# Shaping a nanobody against ER membrane protein complex subunit 2

The nanobody covers a mostly helical surface of ER membrane protein complex subunit 2 from Rotaria sp. Silwood1, where aromatic and aliphatic side chains lie among polar and charged ones. All structures and binding effects described here are computed predictions, and none is a measurement.

Target sequence: MQSTIEKLREYCETDYRSLHEVIKLWTNVLSKCDLSILGDEKWSVLEQVFKSSLLCSNSYIARECLQQLNKYFSKTSPASITLNTMYFEFIGEFDKAKQIISTLLNDNETDDI

Starting nanobody: QVQLVESGGGLVQAGDSLRLSCAASGRTLHLYSMGWFRQAPGKERERVASIRTGDGSTDYADSVKGRFTISRDNAKRTLYLQMNTLKPEDTAVYYCAAEIVADYYYWGQGTQVTVSS

Here is the predicted structure of the unmutated complex.
Amino acid sequence: MQSTIEKLREYCETDYRSLHEVIKLWTNVLSKCDLSILGDEKWSVLEQVFKSSLLCSNSYIARECLQQLNKYFSKTSPASITLNTMYFEFIGEFDKAKQIISTLLNDNETDDI
Amino acid sequence: QVQLVESGGGLVQAGDSLRLSCAASGRTLHLYSMGWFRQAPGKERERVASIRTGDGSTDYADSVKGRFTISRDNAKRTLYLQMNTLKPEDTAVYYCAAEIVADYYYWGQGTQVTVSS
Repeated sequence: MQSTIEKLREYCETDYRSLHEVIKLWTNVLSKCDLSILGDEKWSVLEQVFKSSLLCSNSYIARECLQQLNKYFSKTSPASITLNTMYFEFIGEFDKAKQIISTLLNDNETDDI
Repeated sequence: QVQLVESGGGLVQAGDSLRLSCAASGRTLHLYSMGWFRQAPGKERERVASIRTGDGSTDYADSVKGRFTISRDNAKRTLYLQMNTLKPEDTAVYYCAAEIVADYYYWGQGTQVTVSS
């Protein structure tokens, strides 16, 4: 776990070359572990893997990361809005993505319950 | 876009059974889970049961365990909720829901279930 985290920190500084390595670390190590032991760093790791998975067109990994990120961040936070907008655009749900991004300018009461 | 249409609600007596159906159409390949929520008057909407699209694993609220069963028919793209041994406290509007990712759902219009004592 700790050596894996050190590799992720290194890859964060070298963007495009490291995308496949980030996905490998997730698949082989991180997805099999309880990330709660990372404390606050858990969120940075999930965000890094999420963005890397989108760039590698891996919607399954992206969704798994976003599932956890959404349980912790407020739905109205700029970070959550940005990540979810990226995901919905990636999967082709453009109207939903527009609805989500619009909450940065307006009330966050956009659900049709 | 995903459309959800519920059916099967009605008025029944305590101890009776009902089966709710939810027909799903549209782009369902990206759904994480499907499930049933309910909302009684003056209360918040609560999860009743869910089923993951990937491995078919199910989860139930404690108040319905052993009485309700969620299932799906992938060929008909239909989600079911079998509700047995109904109680007056089960009275609510029941909503079919399709989860894209945590906190983001498509919702049906709801079907009323009323259980008289």

Numbering is sequential along each chain, with no antibody scheme applied. At the start, the binder's first recognition loop, CDR1, meets target Arg63, Gln67 and Ile91. Its third loop, CDR3, touches hydrophobic target residues such as Leu66 and Phe88 and makes several hydrogen bonds. Each trial makes one edit to the best design so far, called the parent, and is compared with it.

## Trial 1: Tyr104Phe

Problem: What happens when Tyr104Phe removes a hydroxyl from CDR3?

Solution: The modelled interface deteriorates, and the edit is dropped. The tyrosine rests against target Lys75, Asn84, Phe88 and Ile100. Phenylalanine keeps the ring, but this variant cannot be placed reliably, so its contacts offer no explanation.

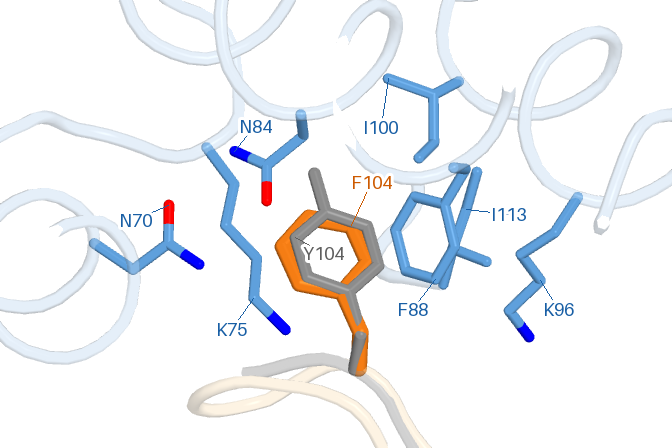
Tyr104Phe is shown with the old side chain gray, the new one orange and target residues, including Lys75, Asn84 and Phe88, blue. These views use one predicted model apiece and draw its polar contacts as dashes; the text follows the consensus of the predictions, so the two can differ.

## Trial 2: Tyr104Lys

Problem: How does a flexible, positive side chain fare at the same position, with Tyr104Lys?

Solution: The modelled interface deteriorates, so tyrosine stays. No dependable binding geometry emerges. Lysine probably replaces the ring's broad surface poorly, and target Lys75 may repel it.

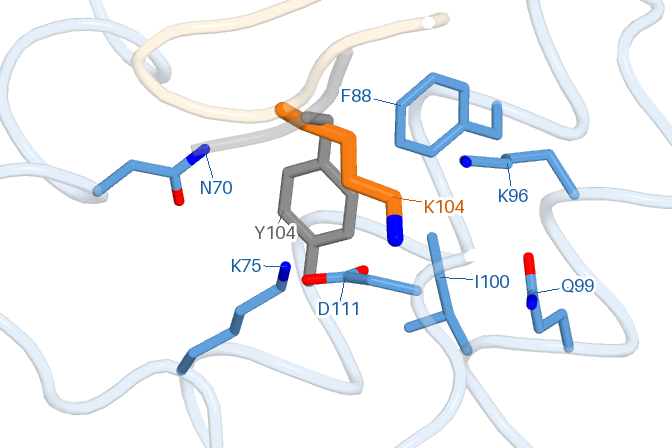
Tyr104Lys is overlaid on the parent's pose near target Lys75, Phe88 and Lys96.

## Trial 3: Val101Ile

Problem: Val101Ile adds one carbon to a branched CDR3 side chain. What follows?

Solution: The edit makes the modelled interface deteriorate and is discarded. Valine nestles against target Leu66 and Gln67, whereas the isoleucine variant's placement is uncertain. There may be little spare room against this helix.

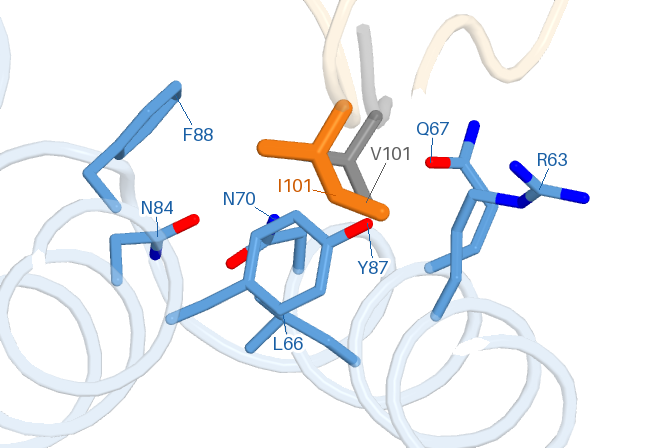
Val101Ile appears beside target Leu66, Gln67 and Phe88.

## Trial 4: Val101Tyr

Problem: What does an aromatic ring do in that spot, with Val101Tyr?

Solution: The modelled interface deteriorates, and valine remains. The variant has no trustworthy pose, but tyrosine is plausibly too bulky for the space beside target Leu66 and Gln67.

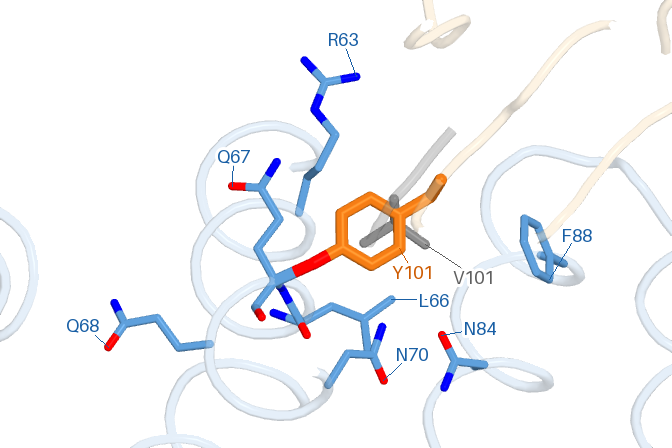
Val101Tyr is drawn with target Leu66, Gln67 and Asn70.

## Trial 5: Val101Leu

Problem: Val101Leu lengthens the side chain and moves its branch outward. How does the design respond?

Solution: Its modelled interface deteriorates, leaving the parent unchanged. The new contacts cannot be established. With three larger replacements faring worse, valine's compact shape seems to matter beyond its hydrophobicity.

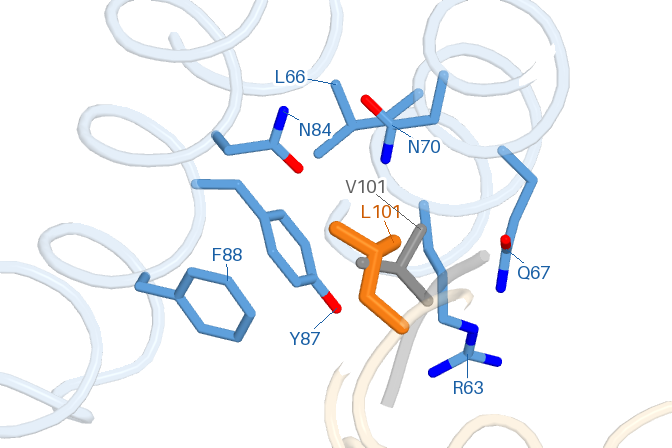
Val101Leu is seen near target Leu66, Tyr87 and Phe88.

## Trial 6: Glu99Asn

Problem: What comes of Glu99Asn, which trades a CDR3 acid for a shorter, neutral amide?

Solution: The modelled interface deteriorates, and glutamate is retained. It hydrogen-bonds to target Gln67. Asparagine may not reach that far, though the variant's geometry is too uncertain to tell.

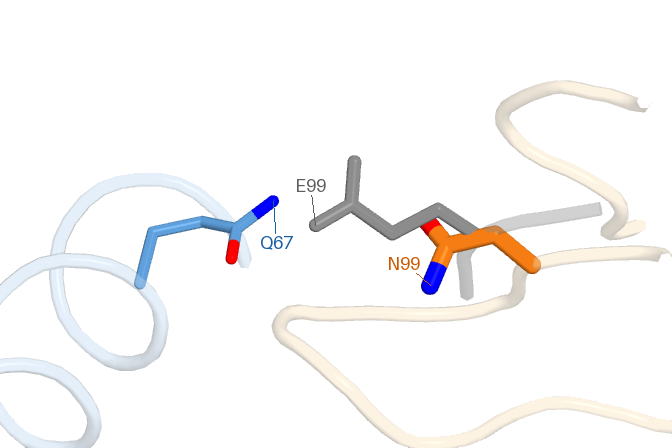
Glu99Asn is shown with target Gln67.

## Trial 7: Ile100Arg

Problem: Ile100Arg puts a long, charged side chain into the binder's CDR3. What is the effect?

Solution: With arginine the modelled interface deteriorates, so the parent stands. Isoleucine leans on target Phe88, and the variant finds no convincing pose. A compact hydrocarbon probably suits that ring better than a charge that needs water or a partner.

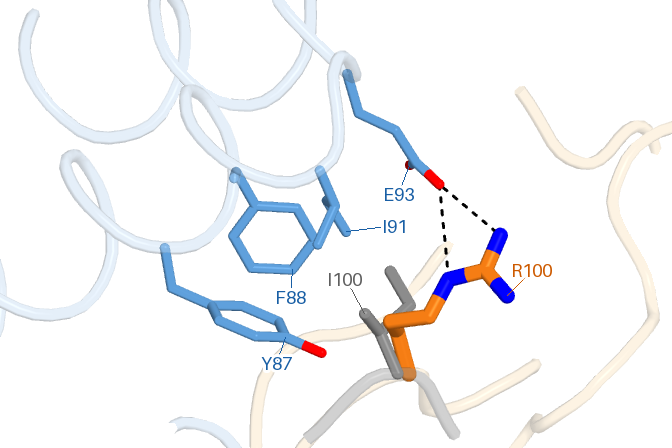
Binder edit Ile100Arg appears near target Phe88, Ile91 and Glu93.

## Trial 8: Ala102Tyr

Problem: What happens when Ala102Tyr swaps a small CDR3 side chain for a large one?

Solution: The modelled interface improves, and this variant becomes the parent. Alanine touches target Gln67 and makes backbone hydrogen bonds to Gln67 and Asn70. Tyrosine keeps only the first bond here but spreads across target Gln67, Asn70 and Lys71. Binder Asp103 also gains a salt bridge to target Lys75. Broader coverage of the helix likely contributes, since a flat ring can lie along the stems of polar side chains.

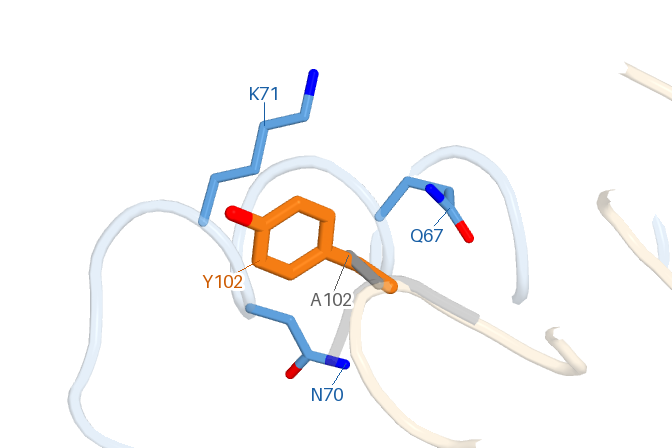
Ala102Tyr is drawn beside target Gln67, Asn70 and Lys71.

## Trial 9: Gly54Arg

Problem: Gly54Arg adds bulk and positive charge to CDR2. How does it fare?

Solution: The modelled interface improves, and the edit is carried forward. Neither residue touches the target consistently, so the contacts do not explain the gain.

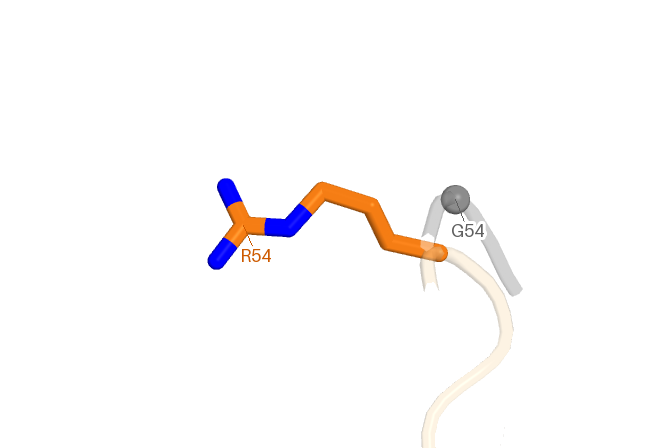
Gly54Arg is shown with no target residue close enough to draw.

## Trial 10: Tyr32Asn

Problem: What results when Tyr32Asn replaces a CDR1 ring with a small amide?

Solution: The modelled interface improves, giving a new parent. Tyrosine lies against target Gln67, while asparagine hydrogen-bonds to it. Binder Val101 loses its contact with that glutamine, and binder Asp103 its salt bridge to target Lys75. Amides both donate and accept hydrogen bonds, and their pairing may outweigh these losses.

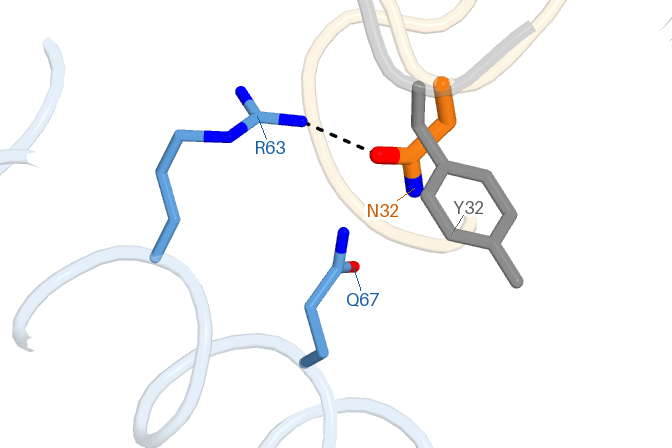
Tyr32Asn appears with target Arg63 and Gln67.

## Trial 11: Ile100Tyr

Problem: How does the binder's CDR3 take an extra aromatic ring, with Ile100Tyr?

Solution: The modelled interface deteriorates, and isoleucine stays. Tyrosine still touches target Phe88 and adds Ile91 and Glu93, but loses a backbone hydrogen bond to target Arg63. Binder His30 shifts from target Arg63 to Ile91, and binder Asn32 and Val101 gain packing. Meanwhile, binder Arg27 loses its bond to the target Gly92 backbone, and binder Leu29 leaves target Glu93. The ring may win its contacts at the cost of unsettling CDR1.

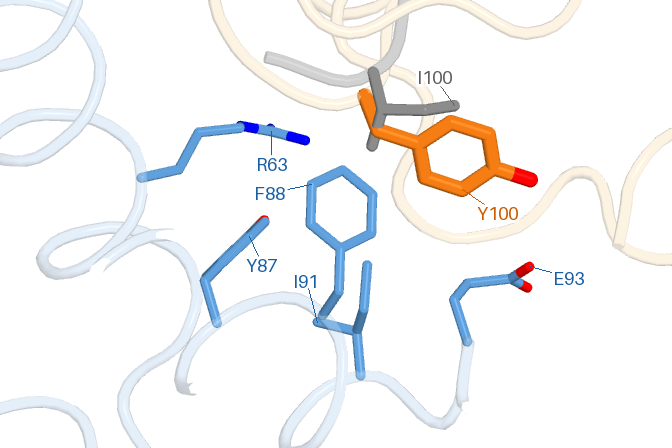
Binder edit Ile100Tyr is shown among target Arg63, Phe88, Ile91 and Glu93.

## Trial 12: Tyr105Ile

Problem: Tyr105Ile exchanges a CDR3 ring for a branched hydrocarbon. What follows?

Solution: The modelled interface deteriorates, and the edit is set aside. Tyrosine's backbone hydrogen-bonds to target Lys96, which isoleucine only grazes. Binder Arg27 also loses its bond to the target Gly92 backbone, plus its packing and salt bridge with target Glu93. Branching near the backbone may shift how the loop sits.

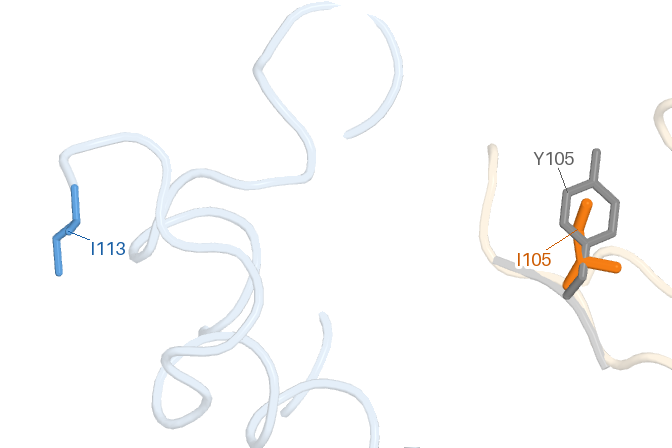
Tyr105Ile is drawn with target Ile113.

## Trial 13: Tyr104Arg

Problem: What does arginine's flat, charged tip do in CDR3, with Tyr104Arg?

Solution: The modelled interface deteriorates sharply, so the parent is kept. Tyrosine sits among target Asn70, Lys75, Asn84, Phe88 and Ile100, while the variant lacks a reliable pose. As with lysine, positive charge seems ill suited to a partly hydrophobic site beside target Lys75.

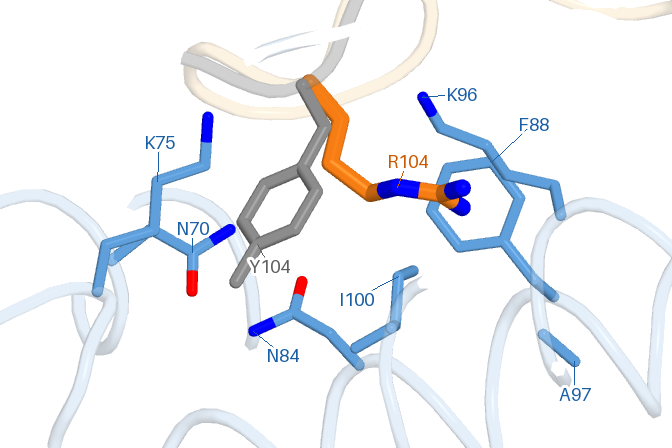
Tyr104Arg is overlaid on the parent's pose near target Lys75, Asn84 and Phe88.

## Trial 14: Val101Asp

Problem: Val101Asp keeps this CDR3 side chain small but makes it acidic. What is the result?

Solution: The modelled interface deteriorates greatly, and valine stays. In this parent it touches target Leu66, Tyr87 and Phe88. The variant cannot be positioned with confidence, plausibly because burying a carboxylate in that hydrophobic patch is costly.

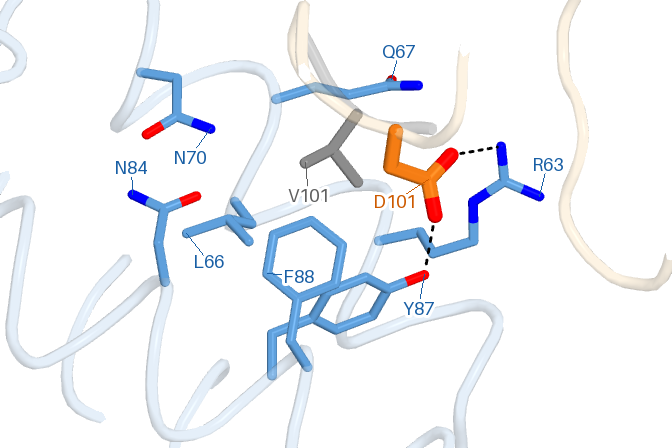
Val101Asp appears near target Leu66, Tyr87 and Phe88.

## Trial 15: Tyr104Phe

Problem: How does Tyr104Phe fare in a parent carrying Tyr32Asn/Gly54Arg/Ala102Tyr?

Solution: This time the modelled interface improves, and the edit is kept. Phenylalanine retains all of tyrosine's packing partners and adds Ile113, the last residue of the target chain shown. Binder Tyr105 gains a backbone-to-backbone hydrogen bond with that residue, binder framework Arg45 bonds to the target Asp111 backbone, and binder Val101 regains target Gln67. Removing the hydroxyl may let the target's tail settle closer. The contrast with trial 1 shows that an edit's predicted effect can depend on the rest of the binder.

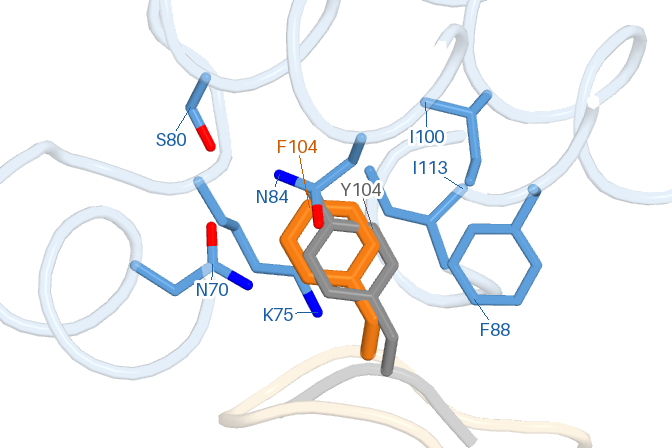
Tyr104Phe is shown among target Lys75, Phe88, Ile100 and Ile113.

## Trial 16: Tyr106Trp

Problem: What happens when Tyr106Trp enlarges the ring at the end of CDR3?

Solution: The modelled interface deteriorates markedly, and tyrosine remains. Tyrosine hydrogen-bonds to target Glu93 and rests on Lys96, whereas tryptophan merely packs against Glu93. The hydroxyl probably offers that acid a donor in a position tryptophan cannot match.

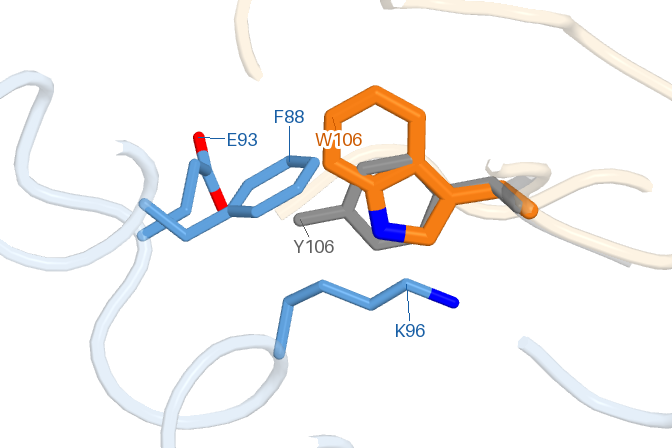
Tyr106Trp is drawn with target Phe88, Glu93 and Lys96.

## Trial 17: Phe104Thr

Problem: Phe104Thr brings a small, polar side chain into CDR3. How does the design respond?

Solution: Its modelled interface deteriorates steeply, and the edit is dropped. Threonine hydrogen-bonds to target Lys75, but of the ring's packing only the contact with target Phe88 survives. Binder Asp103 regains its salt bridge to target Lys75, while binder Arg45 loses target Asp111 and Asp112, and binder Val101 loses target Arg63. The new polar contacts apparently cannot repay the lost packing and hold on the tail.

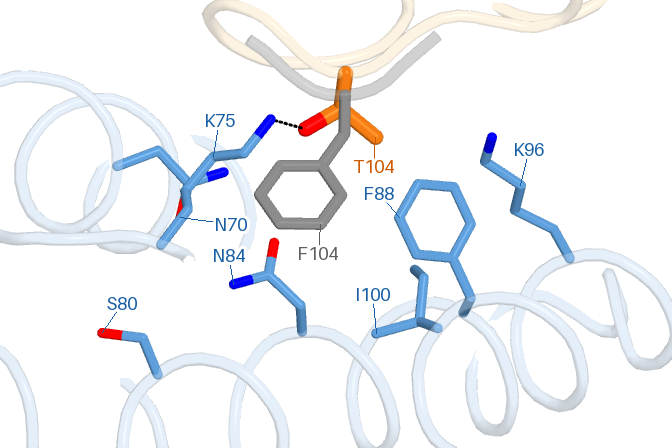
Phe104Thr appears near target Lys75, Asn84 and Phe88.

## The final design: Tyr32Asn/Gly54Arg/Ala102Tyr/Tyr104Phe

The best design comes from trial 15, and its modelled interface is both confidently predicted and greatly improved over the start.

Final nanobody: QVQLVESGGGLVQAGDSLRLSCAASGRTLHLNSMGWFRQAPGKERERVASIRTRDGSTDYADSVKGRFTISRDNAKRTLYLQMNTLKPEDTAVYYCAAEIVYDFYYWGQGTQVTVSS

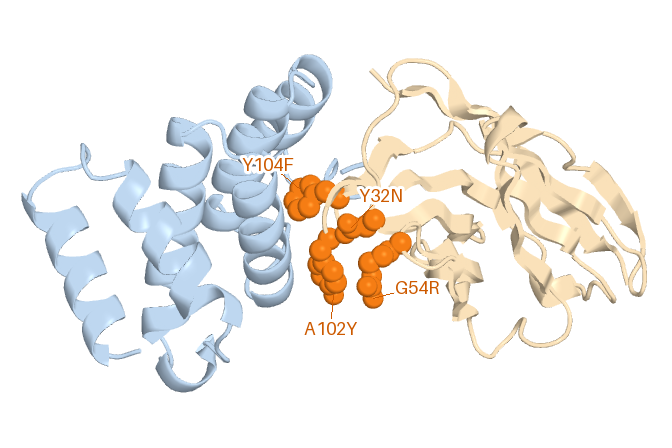
The final complex shows the target in pale blue and the binder in pale orange, with side chains that differ from the start as orange spheres.

## What this target wants from a binder

The predictions favor an interface carried largely by CDR3. Binder Ile100 and compact Val101 supply hydrocarbon for the patch around target Phe88, while binder Tyr102 covers target Asn70 and Lys71. Binder position 104 does best with an aromatic ring, with phenylalanine preferred once the other retained edits are present.

Around this core, the predictions favor well-placed polar groups: binder Asn32 and Glu99 for target Gln67, and binder Tyr106 for target Glu93. They also favor keeping binder Tyr105, whose backbone bonds to target Lys96 and Ile113, and binder Arg54, whose benefit is unexplained.

On the binder, they argue against positive charge at 100 or 104, tyrosine at 100, extra bulk or an acid at 101, a small polar residue at 104, isoleucine at 105 and tryptophan at 106.